Mutations in a minibinder designed against a Solanaceae PPR protein

A phenylalanine in a loop was the only aromatic residue of the target site, which otherwise mixed aliphatic, polar and charged side chains on helices and loops. The target was a PPR protein from Solanaceae, possibly a single domain of it, and the binder was an 85-residue helical design. All structures, and all gains, losses and ties in binding, were computed rather than measured.

Target sequence: MSLFNKLERKTEFIDITSYNIIINGLCKNGELDKAHAIFQKLSSMGLLPDVRTYTTMITGFCLQGLLDEAKDMLRKMEGDNCLPNNVTYNVIVQGYLRCRKLNEMVTFMNEMTGKGFSFDATTTKLLVKEISENPSILEMIPELHTEKKK

Starting binder: SREMRRQIRRLRRLYRQFRPRADARARRTFRRMVAIVEASLESEESDEEVEEEVEELFEGLSEEDVEVLREFLRALLVLRRAARA

Predicted structure:
């Protein structure tokens, strides 16, 4: 194998799917700083984050209780024309529920409802747990009158 | 998602109806009911078994409180089914 062929293999393109796996593994191991550093360098590697990339980072921030950073990442993906999906919203609502930042969580519940998204099993479990511990959360949820737009 | 929004609205309405009227016994019964449902999220119990356990708590409450709590329980059981899916 020529040196040129070895260098081509070393410069071989690692795709966004592979980086999503790496970032997820780092987040699960509590190495959020490393995951975030890789995320920030993706554009210099010629790679565009996709919805899974953003959602994995949001999960990582939420696991560390870094809710402002999670929110900033959600707004960044919107600004980058990468639309948050049902999984994205469930992840960030779960983060705010676990941290019991209920006033701010209501903002995301309204957005989620307005987009027609639904709570997944994990979000529903956390909501029942919060109702058990603090039933006044039911009064904080704004009236869900926006069933659909005309 | 529409069903989930309906149940959350229903829970909110029922809580607002219940809270200002509930005496100490009714409030304790409410908390015990929700705790039973929460604990059952990880159990093999059927909806009927959870209902039977909760119904035992209602002895001595006014008919109005029992009716509100039964409606609350029915909404919670929908959430329980969703949480276990």
């Amino acid at each position: 194998m020529s040196l040129f062929n070895k260098l081509e293999r070393k410069t071989e393109f690692i795709d966004i799917t592979s980086y999503n796996i790496i970032i997820n593994g780092l987040c699960k191991n509590g190495e959020l700083d490393k995951a975030h550093a890789i995320f920030q360098k993706l554009s210099s590697m010629g790679l565009l984050p996709d919805v899974r990339t953003y959602t994995t980072m949001i999960t990582g921030f939420c696991l560390q209780g870094l809710l402002d950073e999670a929110k900033d990442m959600l707004r960044k993906m919107e600004g980058d024309n990468c639309l948050p999906n049902n999984v994205t919203y469930n992840v960030i609502v779960q983060g705010y529920l676990r941290c019991r930042k209920l006033n701010e969580m209501v903002t995301f519940m309204n957005e989620m409802t307005g987009k027609g998204f639904s709570f997944d099993a994990t979000t529903t479990k956390l909501l029942v747990k919060e109702i058990s511990e603090n039933p006044s959360i039911l009064e904080m949820i704004p009236e869900l009158h926006t069933e659909k737009k005309k | 998602s529409r069903e989930m929004r309906r149940q959350i609205r229903r829970l909110r309405r029922l809580y607002r109806q219940f809270r200002p009227r509930a005496d100490a016994r009714a409030r304790r019964t409410f908390r015990r009911m929700v705790a039973i449902v929460e604990a059952s999220l990880e159990s093999e119990e059927s909806d009927e078994e959870v209902e039977e356990e909760v119904e035992e708590l209602f002895e001595g409450l006014s008919e109005e409180d029992v009716e509100v709590l039964r409606e609350f329980l029915r909404a919670l059981l929908v959430l329980r089914r969703a949480a276990r899916a």

In the starting model, binder helix 1 ran past that phenylalanine, F119, and along target residues L138 to L144. Helix 2 lay against target K125, V128, I131 and S132, and helix 4 reached T124. Residues numbered above 100 belong to the target and the others to the binder. Each mutant was built on, and compared with, the best design up to that point, called the parent.

The I8L/L41I form of the binder was predicted to grip the target more tightly. In helix 1, L8 kept the hydrophobic contacts of isoleucine with target F119, L127 and I141 but lost L144. In helix 2, I41 lay against K125 and V128, as leucine had. Nearby, binder E38 traded its hydrogen bond with S132 for contact with V128. Both mutations changed shape without changing size, and the contacts did not clearly explain the gain. This mutant became the parent.

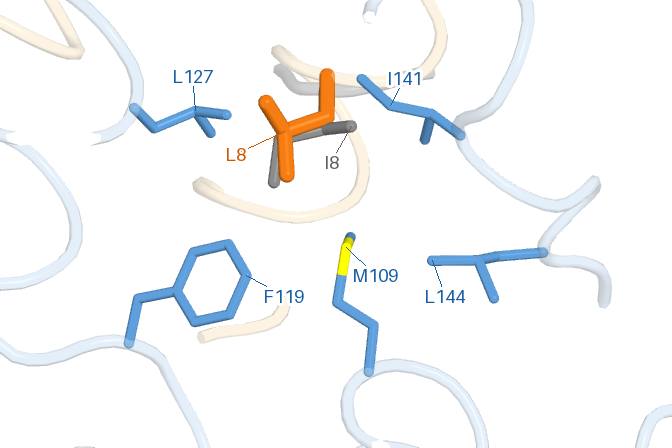
I8L near target F119, L127, I141 and L144, with the old side chain gray, the new one orange and target residues blue. Only one of the repeated predictions is pictured each time, with dashes for its possible hydrogen bonds; the text follows the consensus of the predictions, so the two can differ.

For the M4Q/E38L/A82Y mutant, predicted affinity rose. M4 had only grazed the target, whereas Q4 rested on F119 and hydrogen-bonded to both its backbone and T124. L38 kept the contacts of glutamate with V128 and K129, and plausibly suited the valine and the hydrocarbon stem of the lysine better. Y82, like alanine, scarcely reached A121 and T124. The new bonds from Q4 offered the most visible explanation, although no mutation was tested alone. All three were carried into the new parent.

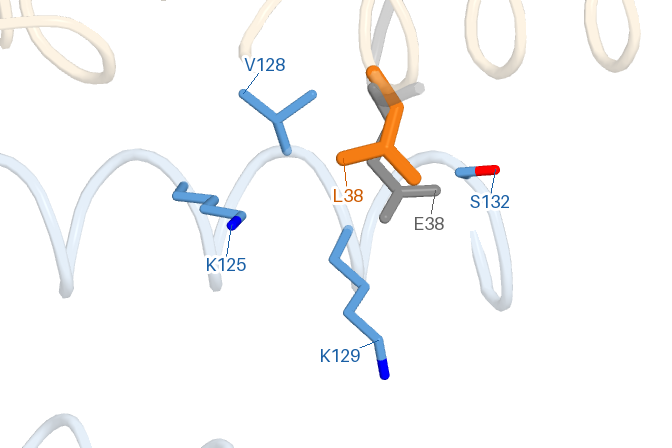
E38L beside target K125, V128, K129 and S132.

With R5E/L38F applied, binding was predicted to be reduced. R5 in helix 1 had lain against target T113 and L144 and hydrogen-bonded to the L144 backbone. The shorter glutamate, which cannot donate such a bond, kept only the packing on L144. F38 added K125 to the contacts of leucine, but the pair was still a net loss, and the parent was retained.

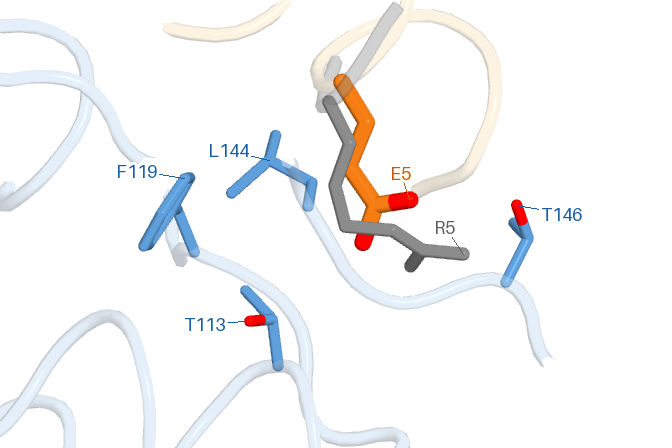
R5E with target T113, F119, L144 and T146.

The I41E/A83S form was predicted to grip far less tightly. E41 still touched target K125 but no longer V128, while S83 in helix 4 kept T124 and lost K125. Both mutations put polar groups where nonpolar ones had packed. The result suggested that this patch favored hydrocarbon contact, even with a lysine available to pair with an acid.

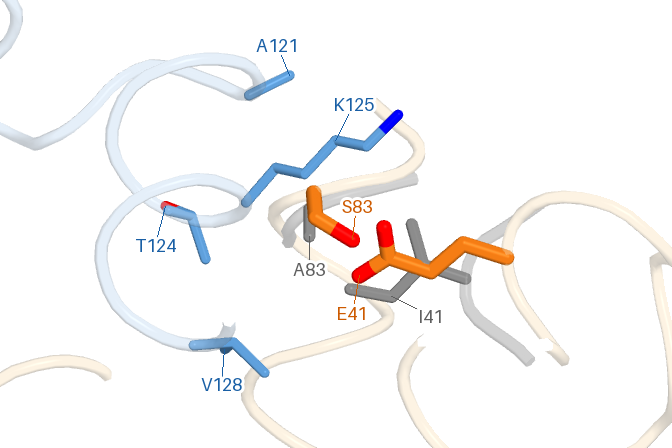
I41E and A83S with target A121, T124, K125 and V128.

For the L8R/Y15W/R19Q mutant, computed affinity fell. R8 kept target F119, lost L144 and reached M109, L127 and I141, which placed a charge in hydrophobic surroundings at a probable cost. Farther along helix 1, W15 preserved the contacts of tyrosine with P135, L138 and E139 and added a hydrogen bond to E139. Q19, however, lost the salt bridge that arginine had made with that glutamate.

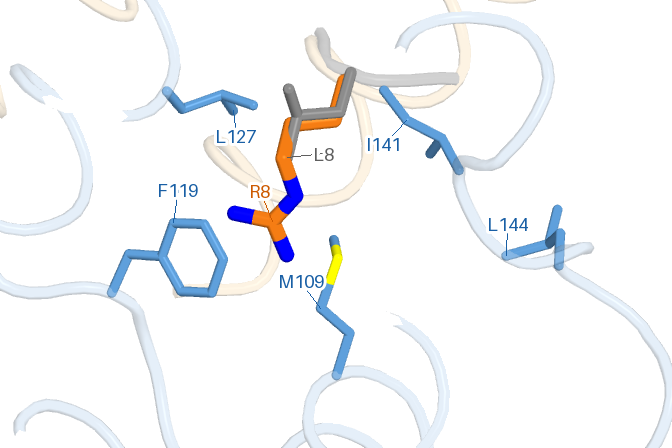
L8R among target M109, F119, L127, I141 and L144.

With L8S/F30I/I41D applied, predicted binding was greatly reduced, and no reliable complex could be modelled. In the parent, L8 had packed against target F119 and L144, F30 of helix 2 against P135, and I41 against K125 and V128. Shrinking all three, and making two of them polar, probably removed too much hydrophobic surface.

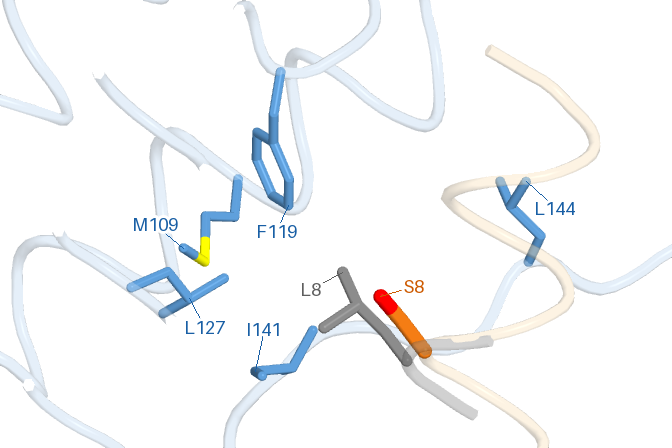
L8S with target M109, F119, L127, I141 and L144.

The R9K/L11V/A35G form was expected to hold the target much more weakly. R9 in helix 1 had rested on target E143 and hydrogen-bonded to its backbone, whereas K9 only brushed the loop. V11 still met L138, and position 35 stayed marginal to S132. Glycine and valine favor helices less than the residues they replaced, so weakened binder helices may have added to the loss.

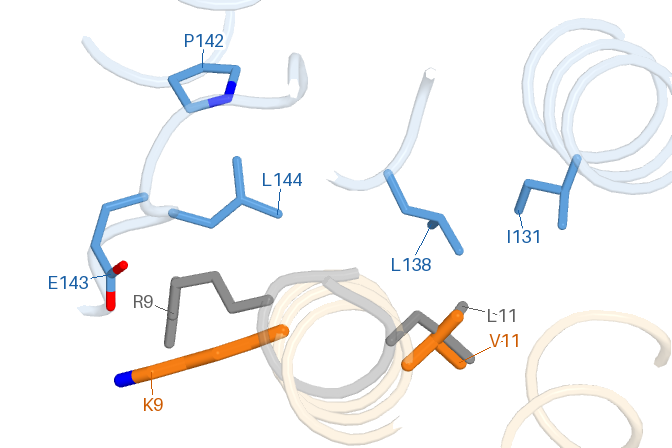
R9K and L11V with target I131, L138, P142, E143 and L144.

For the Q4A/L38P/S46T mutant, predicted affinity dropped sharply. Alanine could not make the hydrogen bonds of Q4 to target F119 and T124. P38 still touched V128 and K129, but proline lacks a backbone amide hydrogen and probably strained helix 2. Position 46, in a loop, made no lasting target contact as either serine or threonine.

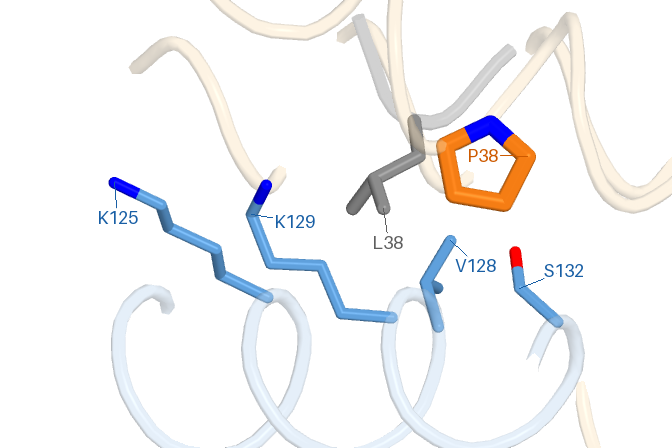
L38P beside target K125, V128, K129 and S132.

With S1M/Y15L/V34M applied, modelled binding was reduced. At the N terminus, M1 lost the backbone hydrogen bond that S1 had made to target S118. L15 covered P135 and L138 but, unlike tyrosine, did not extend to E139. In helix 2, M34 met I131 and S132, as valine had. Binder Q4 also lost its bond to T124, so the decline had several possible sources.

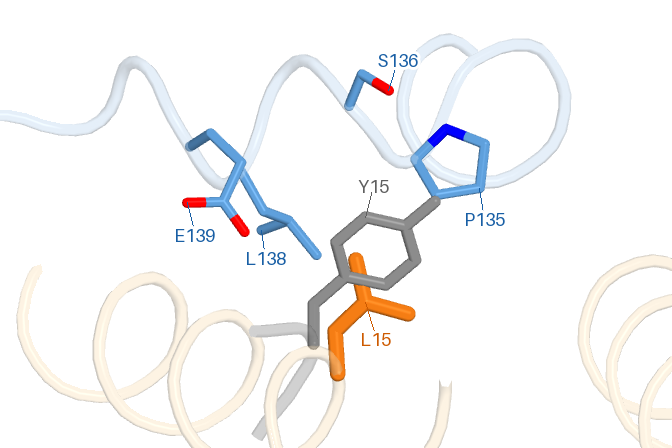
Y15L with target P135, S136, L138 and E139.

The Q4M/Y15A form was predicted to grip far less tightly. M4 packed against target F119 and T124 but could not replace the hydrogen bonds of glutamine. A15 lost P135 and E139 and only skimmed L138, presumably leaving bare the surface that the ring had covered. A new salt bridge from binder R16 to E139 did not make up the difference.

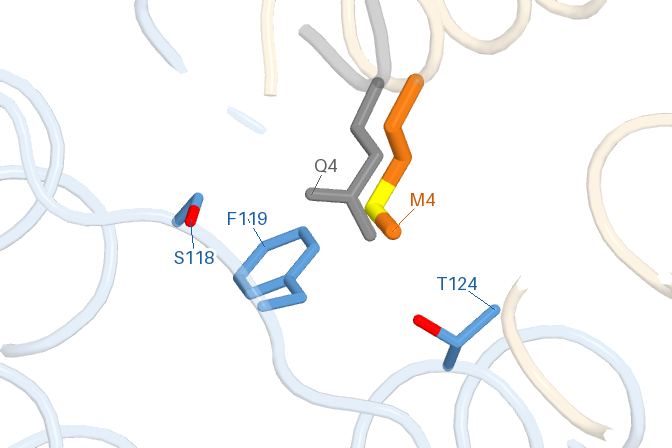
Q4M beside target S118, F119 and T124.

For the Y15I/V34W mutant, computed affinity fell steeply. I15 retained only target P135, losing L138 and E139. W34 kept I131 and S132 and gained a hydrogen bond to the V128 backbone. Binder L8, meanwhile, shifted off F119 toward L127 and L138, suggesting that the bulky tryptophan, the missing tyrosine or both had altered how the binder sat.

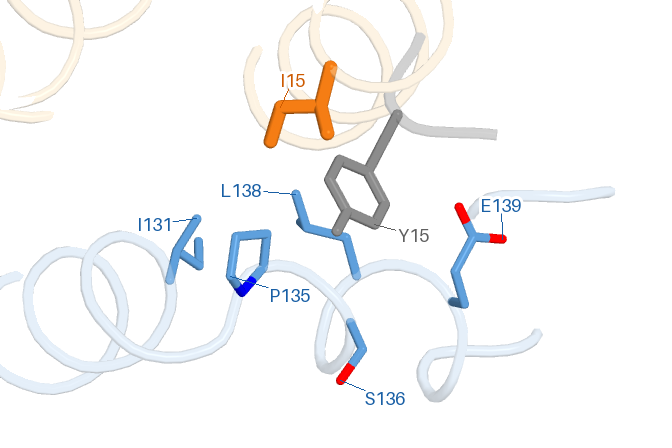
Y15I with target I131, P135, S136, L138 and E139.

With R9K/E42Q applied, binding was predicted to weaken. K9 hydrogen-bonded to the backbone of target L144 in place of E143, so here, as in the earlier lysine mutant, the hold of arginine on E143 was lost. In helix 2, neutral Q42 gave up the salt bridge between E42 and K125. Either loss could have accounted for the result.

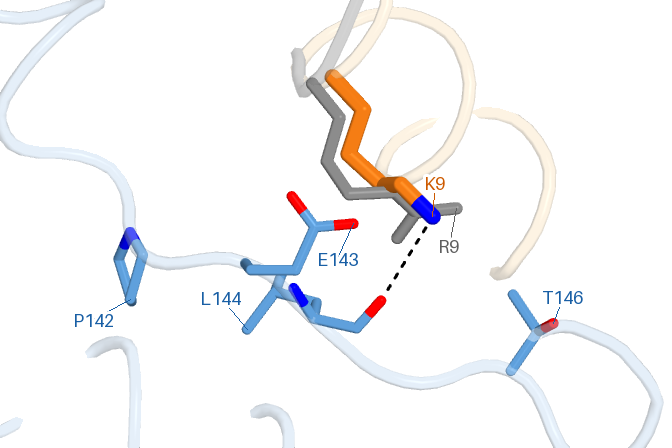
R9K near target P142, E143, L144 and T146.

The R9F/R12A form was expected to grip less tightly. F9 exchanged the hydrogen bond to target E143 for packing against I141, P142 and L144. R12, a helical turn away, had packed against L138 and I141, bonded to the I141 backbone and formed a salt bridge with E143; alanine kept only the packing on I141. The added hydrophobic contact apparently could not replace what the arginines had supplied.

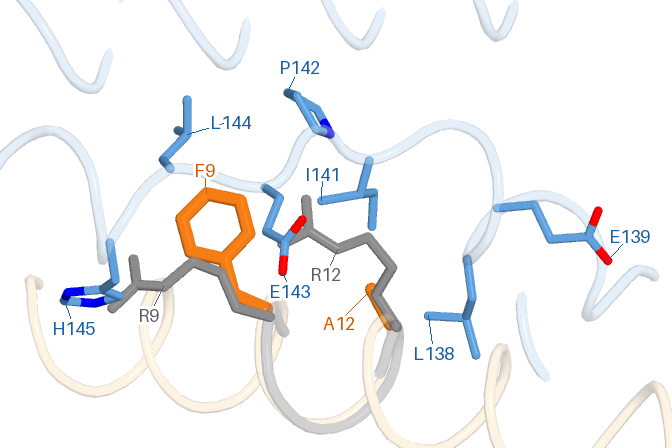
R9F and R12A with target L138, E139, I141, P142, E143 and L144.

For the V34E/E42Y/L79V mutant, predicted affinity fell greatly, and the binder could not be placed with confidence. Judged from the parent, the mutations put a charge beside target I131, removed the acidic partner of K125 and shortened the helix 4 side chain that had rested on T124. Their separate effects could not be resolved.

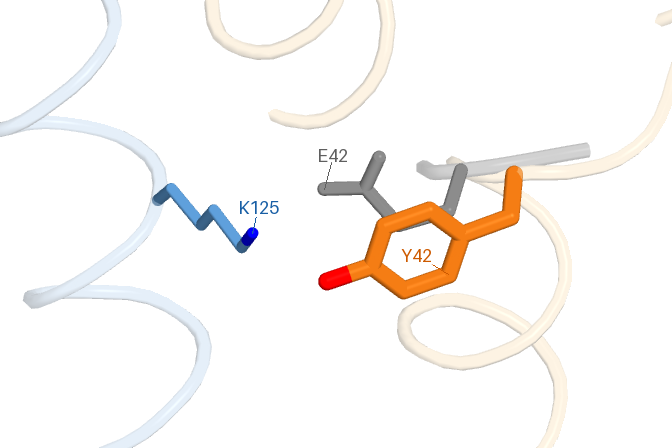
E42Y beside target K125, with the mutant laid onto the pose of the parent.

With R12W/V34Y applied, predicted binding was much reduced, and the modelled complex was unreliable. Tryptophan could not reproduce the salt bridge from R12 to target E143, and tyrosine demanded much more room than valine against I131 and S132. Crowding at position 34 would also fit the methionine and tryptophan mutants, although each carried other mutations.

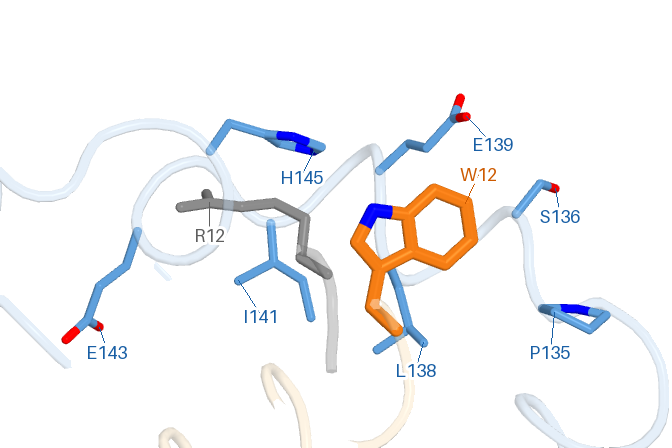
R12W with target P135, L138, E139, I141 and E143.

The E42D/F72L/Y82F form was predicted to grip about as tightly as the parent. D42 preserved the salt bridge with target K125, suggesting that charge mattered more than length there. In helix 4, L72 lost the contact of phenylalanine with L138, and F82 remained as peripheral as tyrosine. Small gains elsewhere, including L79 against V128, may have offset the loss. These mutations were not carried forward.

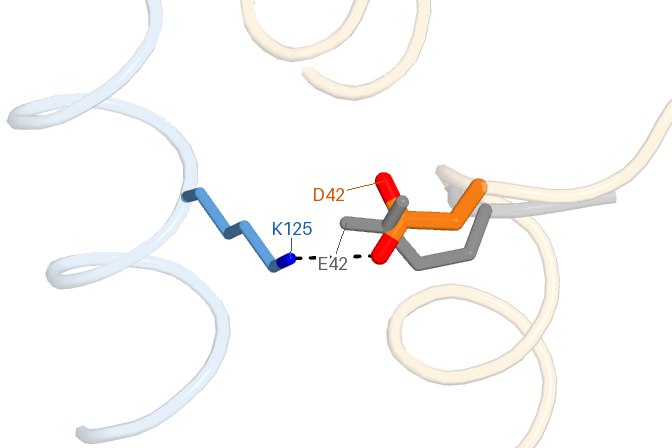
E42D beside target K125.

The best design overall therefore carried M4Q, I8L, E38L, L41I and A82Y. It was predicted to bind far better than the starting design, with a confidently modelled interface.

Final binder: SREQRRQLRRLRRLYRQFRPRADARARRTFRRMVAIVLASIESEESDEEVEEEVEELFEGLSEEDVEVLREFLRALLVLRRYARA

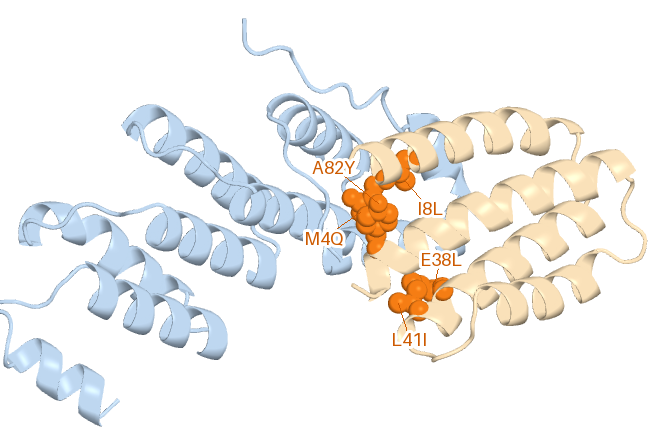
The final complex, with the target pale blue, the binder pale orange and side chains that differ from the start shown as orange spheres.

Because every mutant combined mutations, the preferences at individual positions remained inferences. Along helix 1, the predictions favored glutamine at position 4 to hydrogen-bond with target F119 and T124, leucine at 8 against F119 and L144, and tyrosine at 15 across P135, L138 and E139. They favored arginines at 5, 9 and 12 to bond with the backbone of the target loop from I141 to L144, with R12 and R19 pairing with E143 and E139, respectively. Along helix 2, they favored a compact valine at 34 against I131, aliphatic residues at 38 and 41 over V128, and either acid at 42 opposite K125. Positions 72 and 82 appeared more tolerant. The changes to avoid, on these predictions, were polar or charged residues at 8 and 41, bulk or charge at 34, smaller nonaromatic residues at 15, loss of the hydrogen-bonding side chains of helix 1, and proline or glycine within helix 2.